Researcher: Which surface of the target, an AHH domain-containing protein from Gammaproteobacteria, does this antibody Fv cover?

Target: MQAHHVIPVDIWKKHDSFFNSIGMGGSRDSIGNGIHIPGSQAAYKEGLGKGMAVFHSSKHDNYSNIVSDEISLIKDRFNAKELTAKEARIEVKKLQMDLKRRLWSGDVPKTKCGRIY

Starting design: VH: EVQLLESGGGLVQPGGSLRLSCAASGFTFSEYEMSWVRQAPGKGLEWVSSIRRSGILTYYADSVKGRFTISRDNSKNTLYLQMNSLRAEDTAVYYCARGGSKKSPYVSILAVWGQGTTVTVSS VL: QAVLTQPASLSASPGASASLTCTLRSGISVGERAIYWYQQKPGSPPQYLLRYHSDSDKQQGSGVPSRFSGSKDASANAGILLISGLQSEDEADYYCMIFPNSARVFGGGTKLTVL

The two are predicted to dock like this:
């Protein structure tokens, strides 16, 4: 089991000015952006009997693109005055929780062997 | 010409199931968020569910969460709503609506609507 | 307590103006967010009219006449749809909408009658 960023570091950096504008500039490495999942296929196979659905390797462009699209939606809604800064923070936290749930259930882009890609 | 055409409505008993479809044409379906909005007879509009472009991220109103499943098939330009454990209060006209894309500055506006399909839940 | 409250009905004469209100519940400030407006005629789906946040931050729907405009009454915590120069085709149901968090919330709607 390894700690990973639910919103990947490169995606956070891409949207850094948005996170700063809603008061989340220091939140990239917070507990809310972390998840413990298998870091290899071997650790994943050990976890299958324990309800684990995916494992993480170093590269997952399809997952990262989905996360970037969701952050862009929250940003667009904030800029369109659909959300206040406080509500945008709540939406980012809800996204992080939803992504954690999906990573546990396997409802993300993955190979047939369970690797996030 | 942009079009959304709902189908699959009908009469069903409480506890039954129904699957709605929305056929899309005249635009690149895979680039848009899609939503279902319903309207009970003589009542106002109620948002039901939304699905992102990839089909992975889905959102539901509390009133339908756990009973309804939104999905899409981008290769067939079709949006679906699987409705299970139907109740009398689910009786409504169900509209398919096109949300935003990456290219739209107002991603949350529901600017394109279908004509709706009627679901009646009655014993 | 409803998130958005609209009067059930309103009547006005042809050529007059109608002011349709959309009151946000306590704890949600009208000053902090855009209000979206939709028109629905009998037997038809809704049509997007306009979005209003401020006079410098608003957007008219495609093909929507300029006699439809938005405003806000901060003291009443309400969005307002103003329809000037009322015409018989303006007789319809009107809905406001906001996006609190991850949901869309519509008002209950106002039936406008042009007599």
């Amino acid at each position: 089991m390894q700690a990973h960023h639910v919103i990947p570091v490169d995606i956070w950096k891409k949207h850094d000015s948005f996170f700063n504008s809603i008061g989340m500039g220091g939140s990239r490495d917070s507990i809310g952006n972390g998840i413990h999942i298998p870091g290899s296929q071997a650790a994943y196979k050990e976890g299958l009997g324990k309800g684990m659905a995916v494992f993480h390797s170093s590269k997952h462009d399809n997952y990262s693109n989905i996360v970037s699209d969701e952050i862009s939606l929250i940003k667009d809604r904030f800029n369109a005055k659909e959300l206040t800064a406080k509500e945008a923070r709540i939406e980012v936290k809800k996204l992080q929780m939803d992504l954690k749930r999906r990573l546990w259930s396997g409802d993300v882009p993955k190979t047939k062997c369970g690797r996030i890609y | 010409e942009v079009q959304l055409l709902e189908s699959g409505g009908g009469l069903v008993q409480p506890g039954g199931s129904l699957r709605l479809s929305c056929a899309a044409s005249g635009f690149t379906f895979s680039e848009y968020e899609m939503s279902w909005v319903r309207q009970a007879p003589g009542k106002g509009l109620e948002w039901v569910s939304s699905i992102r472009r990839s089909g992975i991220l889905t959102y539901y109103a509390d009133s339908v969460k756990g009973r309804f499943t939104i999905s899409r098939d981008n290769s067939k330009n079709t949006l679906y709503l699987q409705m299970n454990s139907l109740r009398a209060e689910d009786t409504a006209v169900y509209y398919c609506a096109r949300g935003g894309s990456k290219k739209s500055p107002y991603v949350s506006i529901l600017a394109v609507w279908g004509q709706g399909t009627t679901v009646t839940v009655s014993s | 307590q409803a998130v958005l409250t609209q009067p059930a009905s309103l009547s006005a004469s042809p050529g007059a103006s109608a002011s349709l209100t959309c009151t946000l519940r306590s704890g949600i400030s009208v000053g902090e967010r855009a209000i979206y407006w939709y028109q629905q005629k009998p037997g038809s789906p809704p049509q997007y009219l306009l979005r209003y946040h401020s006079d410098s931050d608003k957007q008219q729907g495609s093909g929507v006449p300029s006699r439809f405009s938005g405003s806000k009454d901060a003291s009443a915590n309400a969005g307002i749809l103003l329809i000037s120069g009322l015409q018989s085709e303006d007789e319809a149901d009107y809905y406001c909408m906001i996006f609190p968090n991850s949901a869309r919330v519509f008002g209950g709607g106002t039936k406008l009658t042009v007599l």

Modeller: A largely helical, charged surface with exposed hydrophobic side chains and a short loop. Every verdict on binding comes from a prediction, and the structures too are computed rather than measured. HC and LC mark the binder's heavy and light chains, each numbered sequentially.

Researcher: What do LC E32D in CDR-L1 and framework LC R51A do?

Modeller: Predicted affinity is lower than for the starting design, our reference. LC Asp32 still rests against target Thr84, but LC Ala51 loses arginine's hydrogen bond to the target Ala80 backbone. HC Lys102 also loses its salt bridge to target Asp69. Either loss could matter.

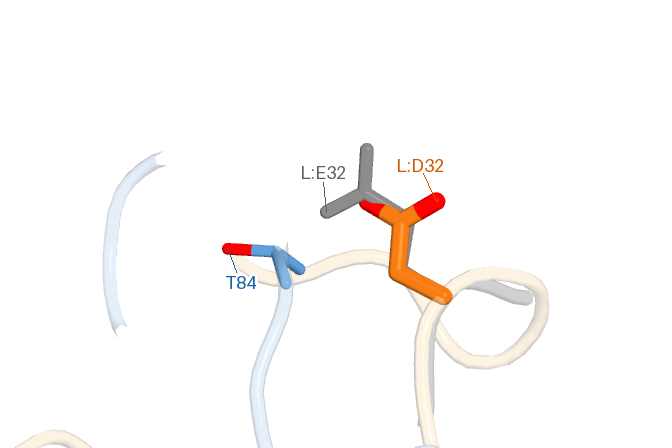
LC E32D beside target Thr84, with the old side chain gray, the new orange and target residues blue. Dashes in these pictures mark polar contacts in a single prediction; some don't hold up in repeat predictions, and the text doesn't count them.

Researcher: And LC R33S in CDR-L1 with LC S102V in CDR-L3?

Modeller: The predicted effect is strongly negative. In the reference, LC Arg33 pairs with target Glu87, and LC Ser102 makes a backbone hydrogen bond with target Glu91. The variant cannot be placed reliably, so its contacts are unknown.

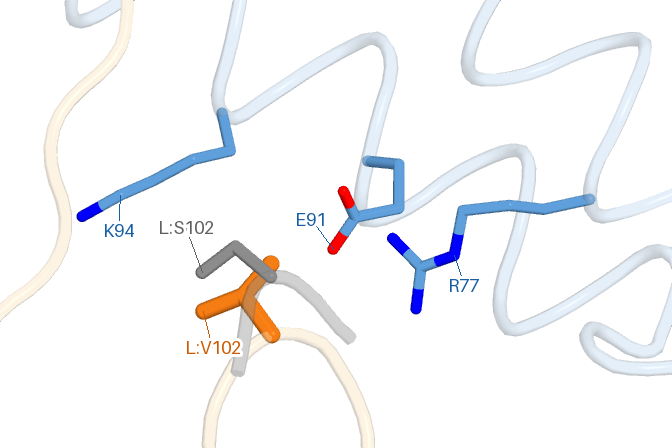
LC S102V near target Arg77, Glu91 and Lys94.

Researcher: What about HC K102N and V107H in CDR-H3, plus LC R33Q?

Modeller: They are predicted to be very harmful, leaving no dependable pose. The charges facing target Asp69 and Glu87 disappear, and a polar ring replaces the valine against target Leu73. Their costs cannot be separated.

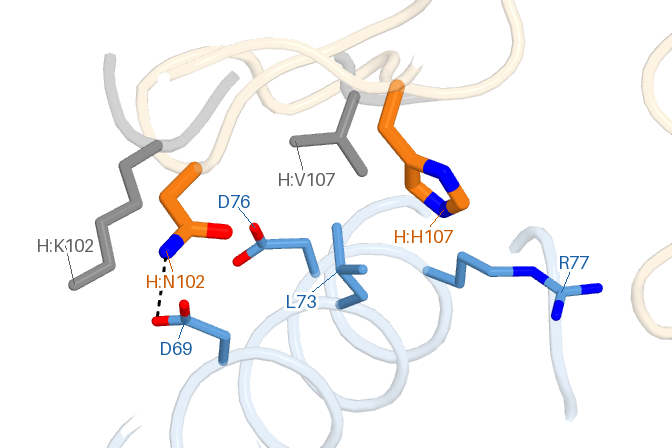
HC V107H and K102N near target Asp69 and Leu73.

Researcher: How do HC S54F in CDR-H2, LC H53D in CDR-L2 and LC N101E in CDR-L3 fare?

Modeller: Predicted affinity is about unchanged, so the reference stays. HC Phe54 packs against target Ile66 and Asp69, LC Asp53 pairs with target Lys81, and LC Glu101 gains a backbone hydrogen bond with target Glu87. Losses, including LC Phe99 against target Arg77, may offset these gains.

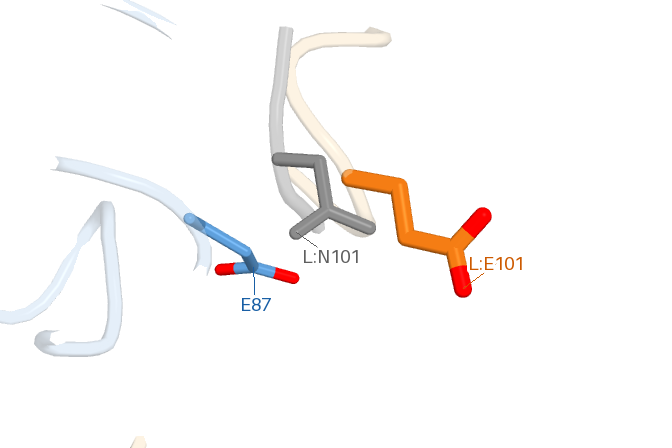
LC N101E beside target Glu87, with the old binder laid onto the new pose.

Researcher: Take HC S54D with LC A34D and D57E.

Modeller: Predicted affinity is far lower, and the pose is uncertain. HC Ser54 and LC Asp57 only graze the target, whereas LC Ala34 bonds backbone to backbone with target Lys81. Added acids might be repelled by nearby target carboxylates.

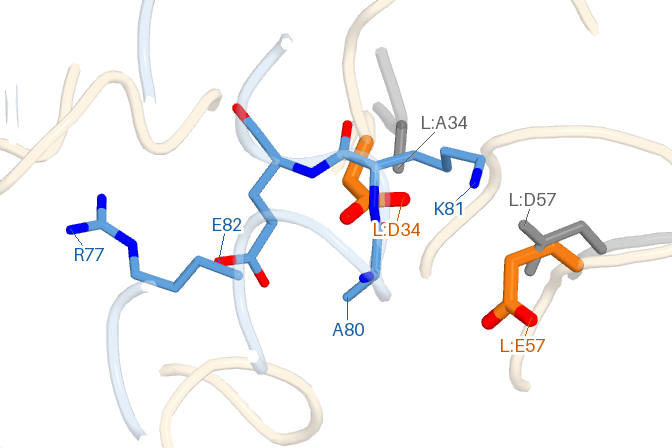
LC D57E and A34D near target Lys81 and Glu82, laid onto the reference pose.

Researcher: What of HC K102Y with LC A34M and Y36S in CDR-L1?

Modeller: This variant is predicted to be very harmful. It gives up the lysine paired with target Asp69 and the tyrosine hydrogen-bonded to target Glu82, while methionine may crowd the target loop. No reliable pose distinguishes these explanations.

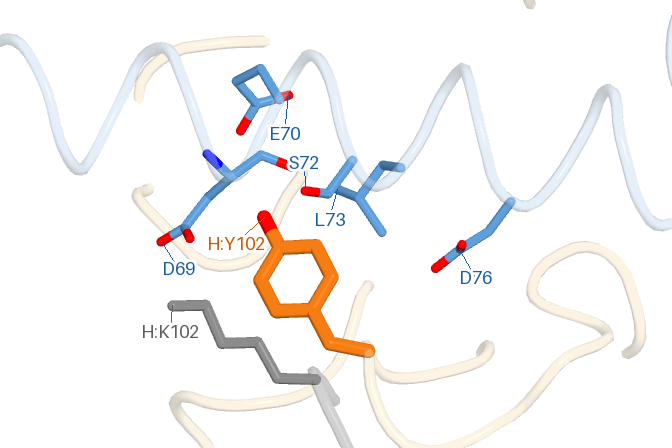
HC K102Y near target Asp69, Glu70 and Leu73.

Researcher: And HC Y59V in CDR-H2 with LC R33W and Y36F?

Modeller: The predicted effect is strongly negative, with placement unresolved. HC Tyr59 has no lasting contact to lose, but the LC substitutions remove the charge facing target Glu87 and the hydroxyl suited to target Glu82.

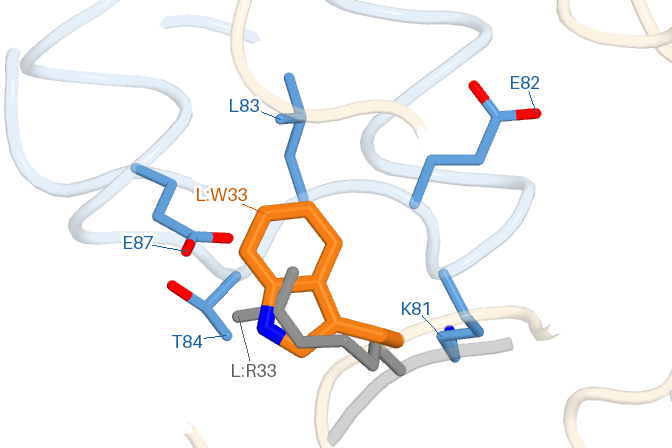
LC R33W near target Glu82 and Glu87, laid onto the reference pose.

Researcher: How about HC L57E in CDR-H2, HC S108K in CDR-H3 and LC N101H?

Modeller: Together they are predicted to be very harmful, with no trustworthy pose. An acid replaces the leucine against target Glu70, inviting repulsion, and a long lysine may not fit where serine hydrogen-bonds to target Glu82. LC Asn101 only skims the target in the reference.

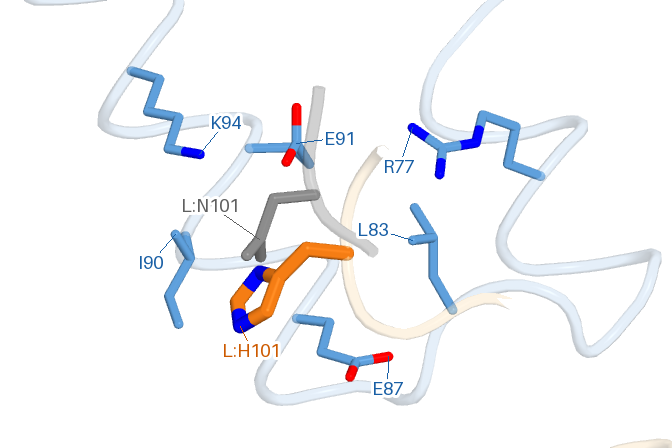
LC N101H near target Arg77, Glu87 and Glu91.

Researcher: What does LC R33W do alone?

Modeller: Predicted affinity is far lower, and this substitution suffices to unsettle the pose. Tryptophan cannot replace the salt bridge to target Glu87, and its bulk may fit poorly beside the loop.

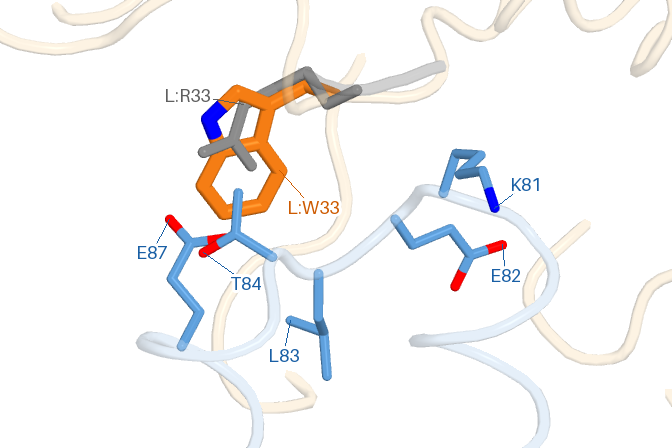
LC R33W near target Thr84 and Glu87, laid onto the reference pose.

Researcher: And HC R52Q and S54T in CDR-H2, with LC R33E?

Modeller: The predicted effect is negative. HC Gln52 still packs against target Leu73 but loses the salt bridge to target Glu70, which HC Thr54 now hydrogen-bonds. LC Glu33 makes no lasting contact, plausibly because target Glu87 repels it. HC Lys102 also lets go of target Asp69, and new CDR-H2 packing apparently cannot compensate.

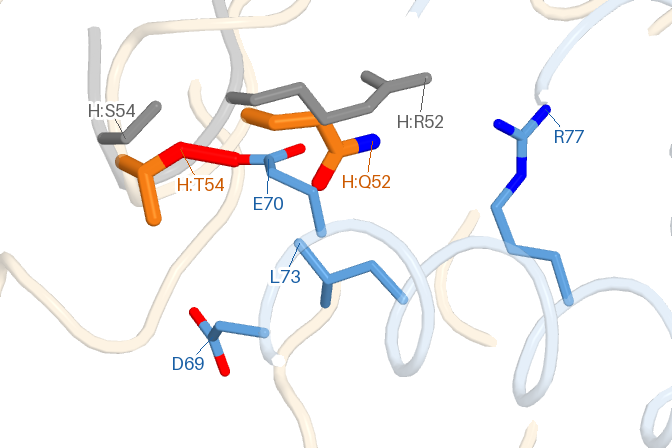
HC R52Q and S54T near target Glu70 and Leu73, with the old binder laid onto the new pose.

Researcher: What about HC S108Q with LC F99E and A103Y in CDR-L3?

Modeller: Predicted affinity is lower. LC Glu99 trades aromatic packing for a salt bridge to target Arg77, and LC Tyr103 adds no stable contact. HC Gln108 touches target Glu82 without serine's hydrogen bond, and LC Ala34 loses its backbone bond to target Lys81. A looser hold on that loop may outweigh the new pair.

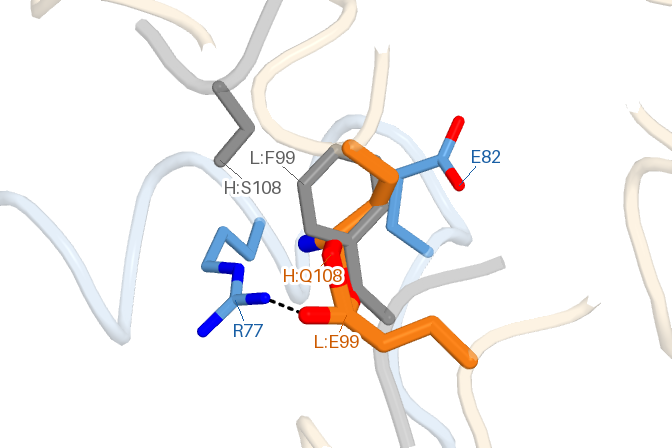
LC F99E and HC S108Q beside target Arg77 and Glu82.

Researcher: Take HC Y59K alone.

Modeller: It is predicted to be harmless but no help, so the reference stays. Tyrosine makes no stable contact here, and lysine merely brushes target Glu91 without forming a salt bridge.

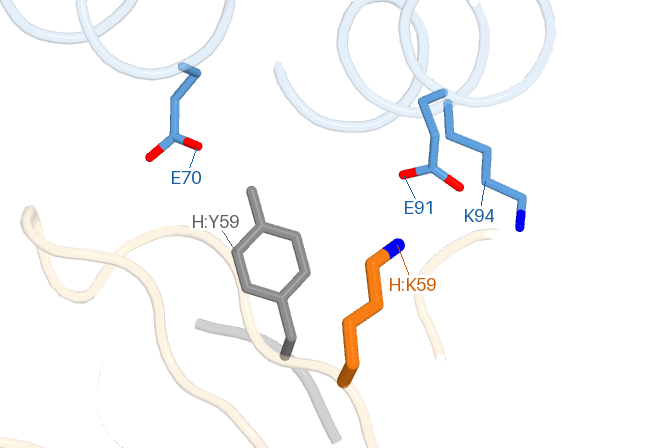
HC Y59K near target Glu70, Glu91 and Lys94.

Researcher: How do HC R52T and LC H53Y fare?

Modeller: Predicted affinity is higher, and this variant becomes the reference. HC Thr52 replaces the salt bridge to target Glu70 with a hydrogen bond, while still packing against it and target Leu73. LC Tyr53 lies against target Lys81 as histidine did, and LC Asp57 gains a salt bridge to that lysine. Either substitution could be responsible.

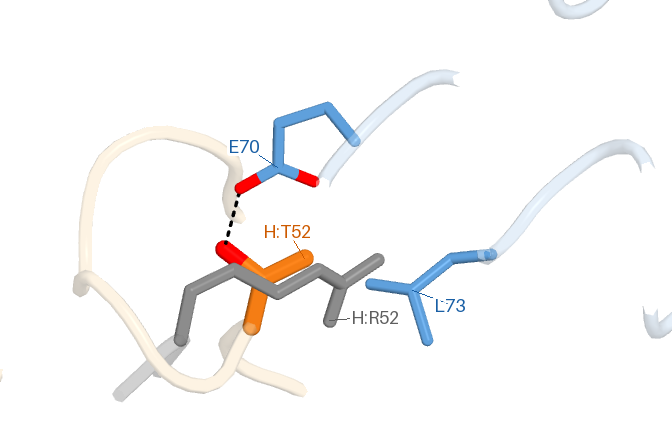
HC R52T beside target Glu70 and Leu73.

Researcher: What does HC E33D in CDR-H1 do?

Modeller: It is predicted to be helpful and is carried forward. The shorter acid gives up a salt bridge to target Arg77 and packs against target Leu73, while HC Ser108 gains a backbone hydrogen bond with target Glu82. Perhaps the smaller side chain lets the surfaces fit more closely.

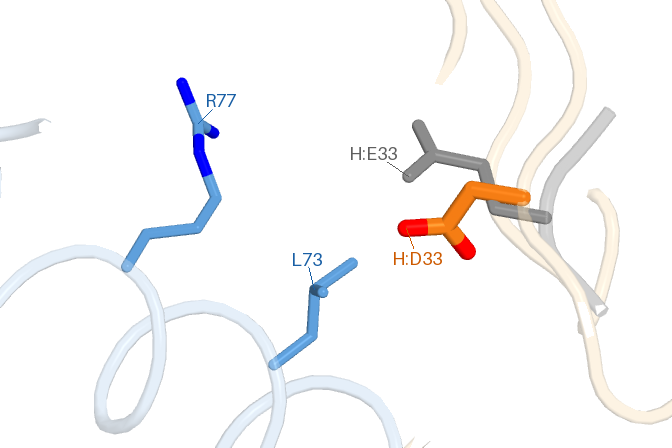
HC E33D near target Leu73 and Arg77.

Researcher: And HC L57M with LC N101G?

Modeller: The predicted effect is neutral, so the reference stays. HC Leu57 now lies against target Lys94, Leu95 and Asp98, and methionine exchanges the first for target Glu70. The backbone hydrogen bond at LC position 101 moves from target Glu87 to Arg77. LC Arg33 and Ser102 gain hydrogen bonds, but HC Tyr59 loses packing against target Glu91. These trades seem to cancel.

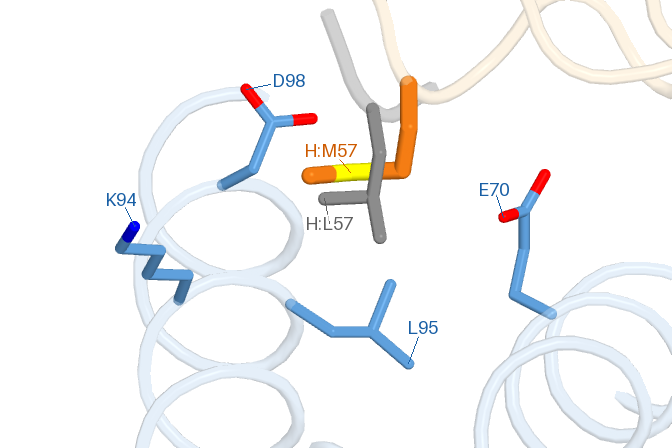
HC L57M near target Glu70, Lys94, Leu95 and Asp98.

Researcher: What about HC L57M and LC N101G together with HC P105K in CDR-H3?

Modeller: The predicted effect is positive, and all three enter the reference. HC Met57 packs against target Lys94 and Leu95, and LC Gly101 again bonds to target Arg77. Since that pair alone is neutral, HC P105K appears decisive in this combination. Its contacts do not explain why: proline grazes target Asp76 and Ala80, and lysine holds on to nothing. Loop flexibility or charge might contribute.

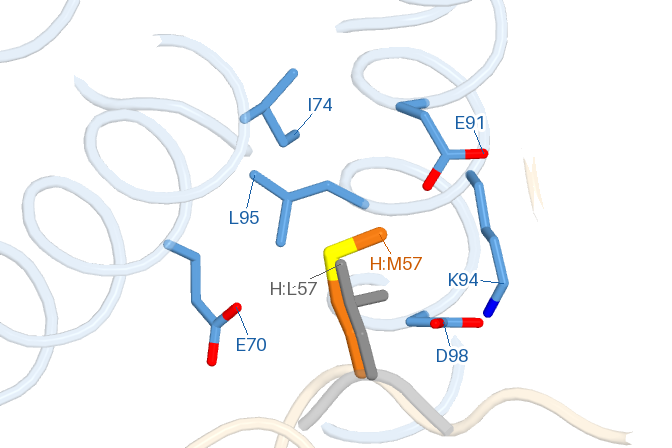
HC L57M near target Lys94 and Leu95.

Researcher: Which design is best overall?

Modeller: That last variant, with far higher predicted affinity than the start. It carries HC E33D, R52T, L57M and P105K, plus LC H53Y and N101G.

Final design: VH: EVQLLESGGGLVQPGGSLRLSCAASGFTFSEYDMSWVRQAPGKGLEWVSSITRSGIMTYYADSVKGRFTISRDNSKNTLYLQMNSLRAEDTAVYYCARGGSKKSKYVSILAVWGQGTTVTVSS VL: QAVLTQPASLSASPGASASLTCTLRSGISVGERAIYWYQQKPGSPPQYLLRYYSDSDKQQGSGVPSRFSGSKDASANAGILLISGLQSEDEADYYCMIFPGSARVFGGGTKLTVL

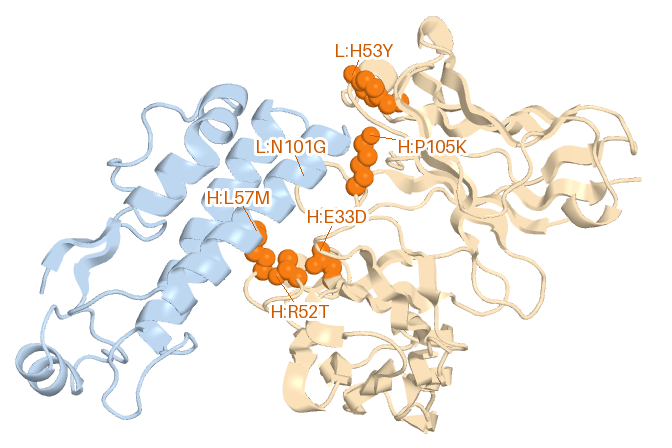
The final complex, with the target pale blue, the binder pale orange and side chains that differ from the start as orange spheres.

Researcher: What does this target want from a binder?

Modeller: The predictions favor a polar grip in and around the target loop: LC Arg33 paired with target Glu87, the hydroxyls of LC Tyr36 and HC Ser108 at target Glu82, and LC Arg51 at the target Ala80 backbone. Small LC Ala34, aromatic LC Tyr53 and acidic LC Asp57 surround target Lys81.

Along the helices, they favor compact HC Asp33 and Thr52 near target Leu73, basic HC Arg53 at target Asp69, and hydrophobic packing from HC Ile56, Met57 and Val107, with lysine preferred over proline at HC position 105.

They disfavor replacing LC Arg33, most clearly with tryptophan. Less certainly, since these come only in combinations, they disfavor losing the hydroxyls at target Glu82 or enlarging LC Ala34. An added salt bridge does not guarantee higher predicted affinity.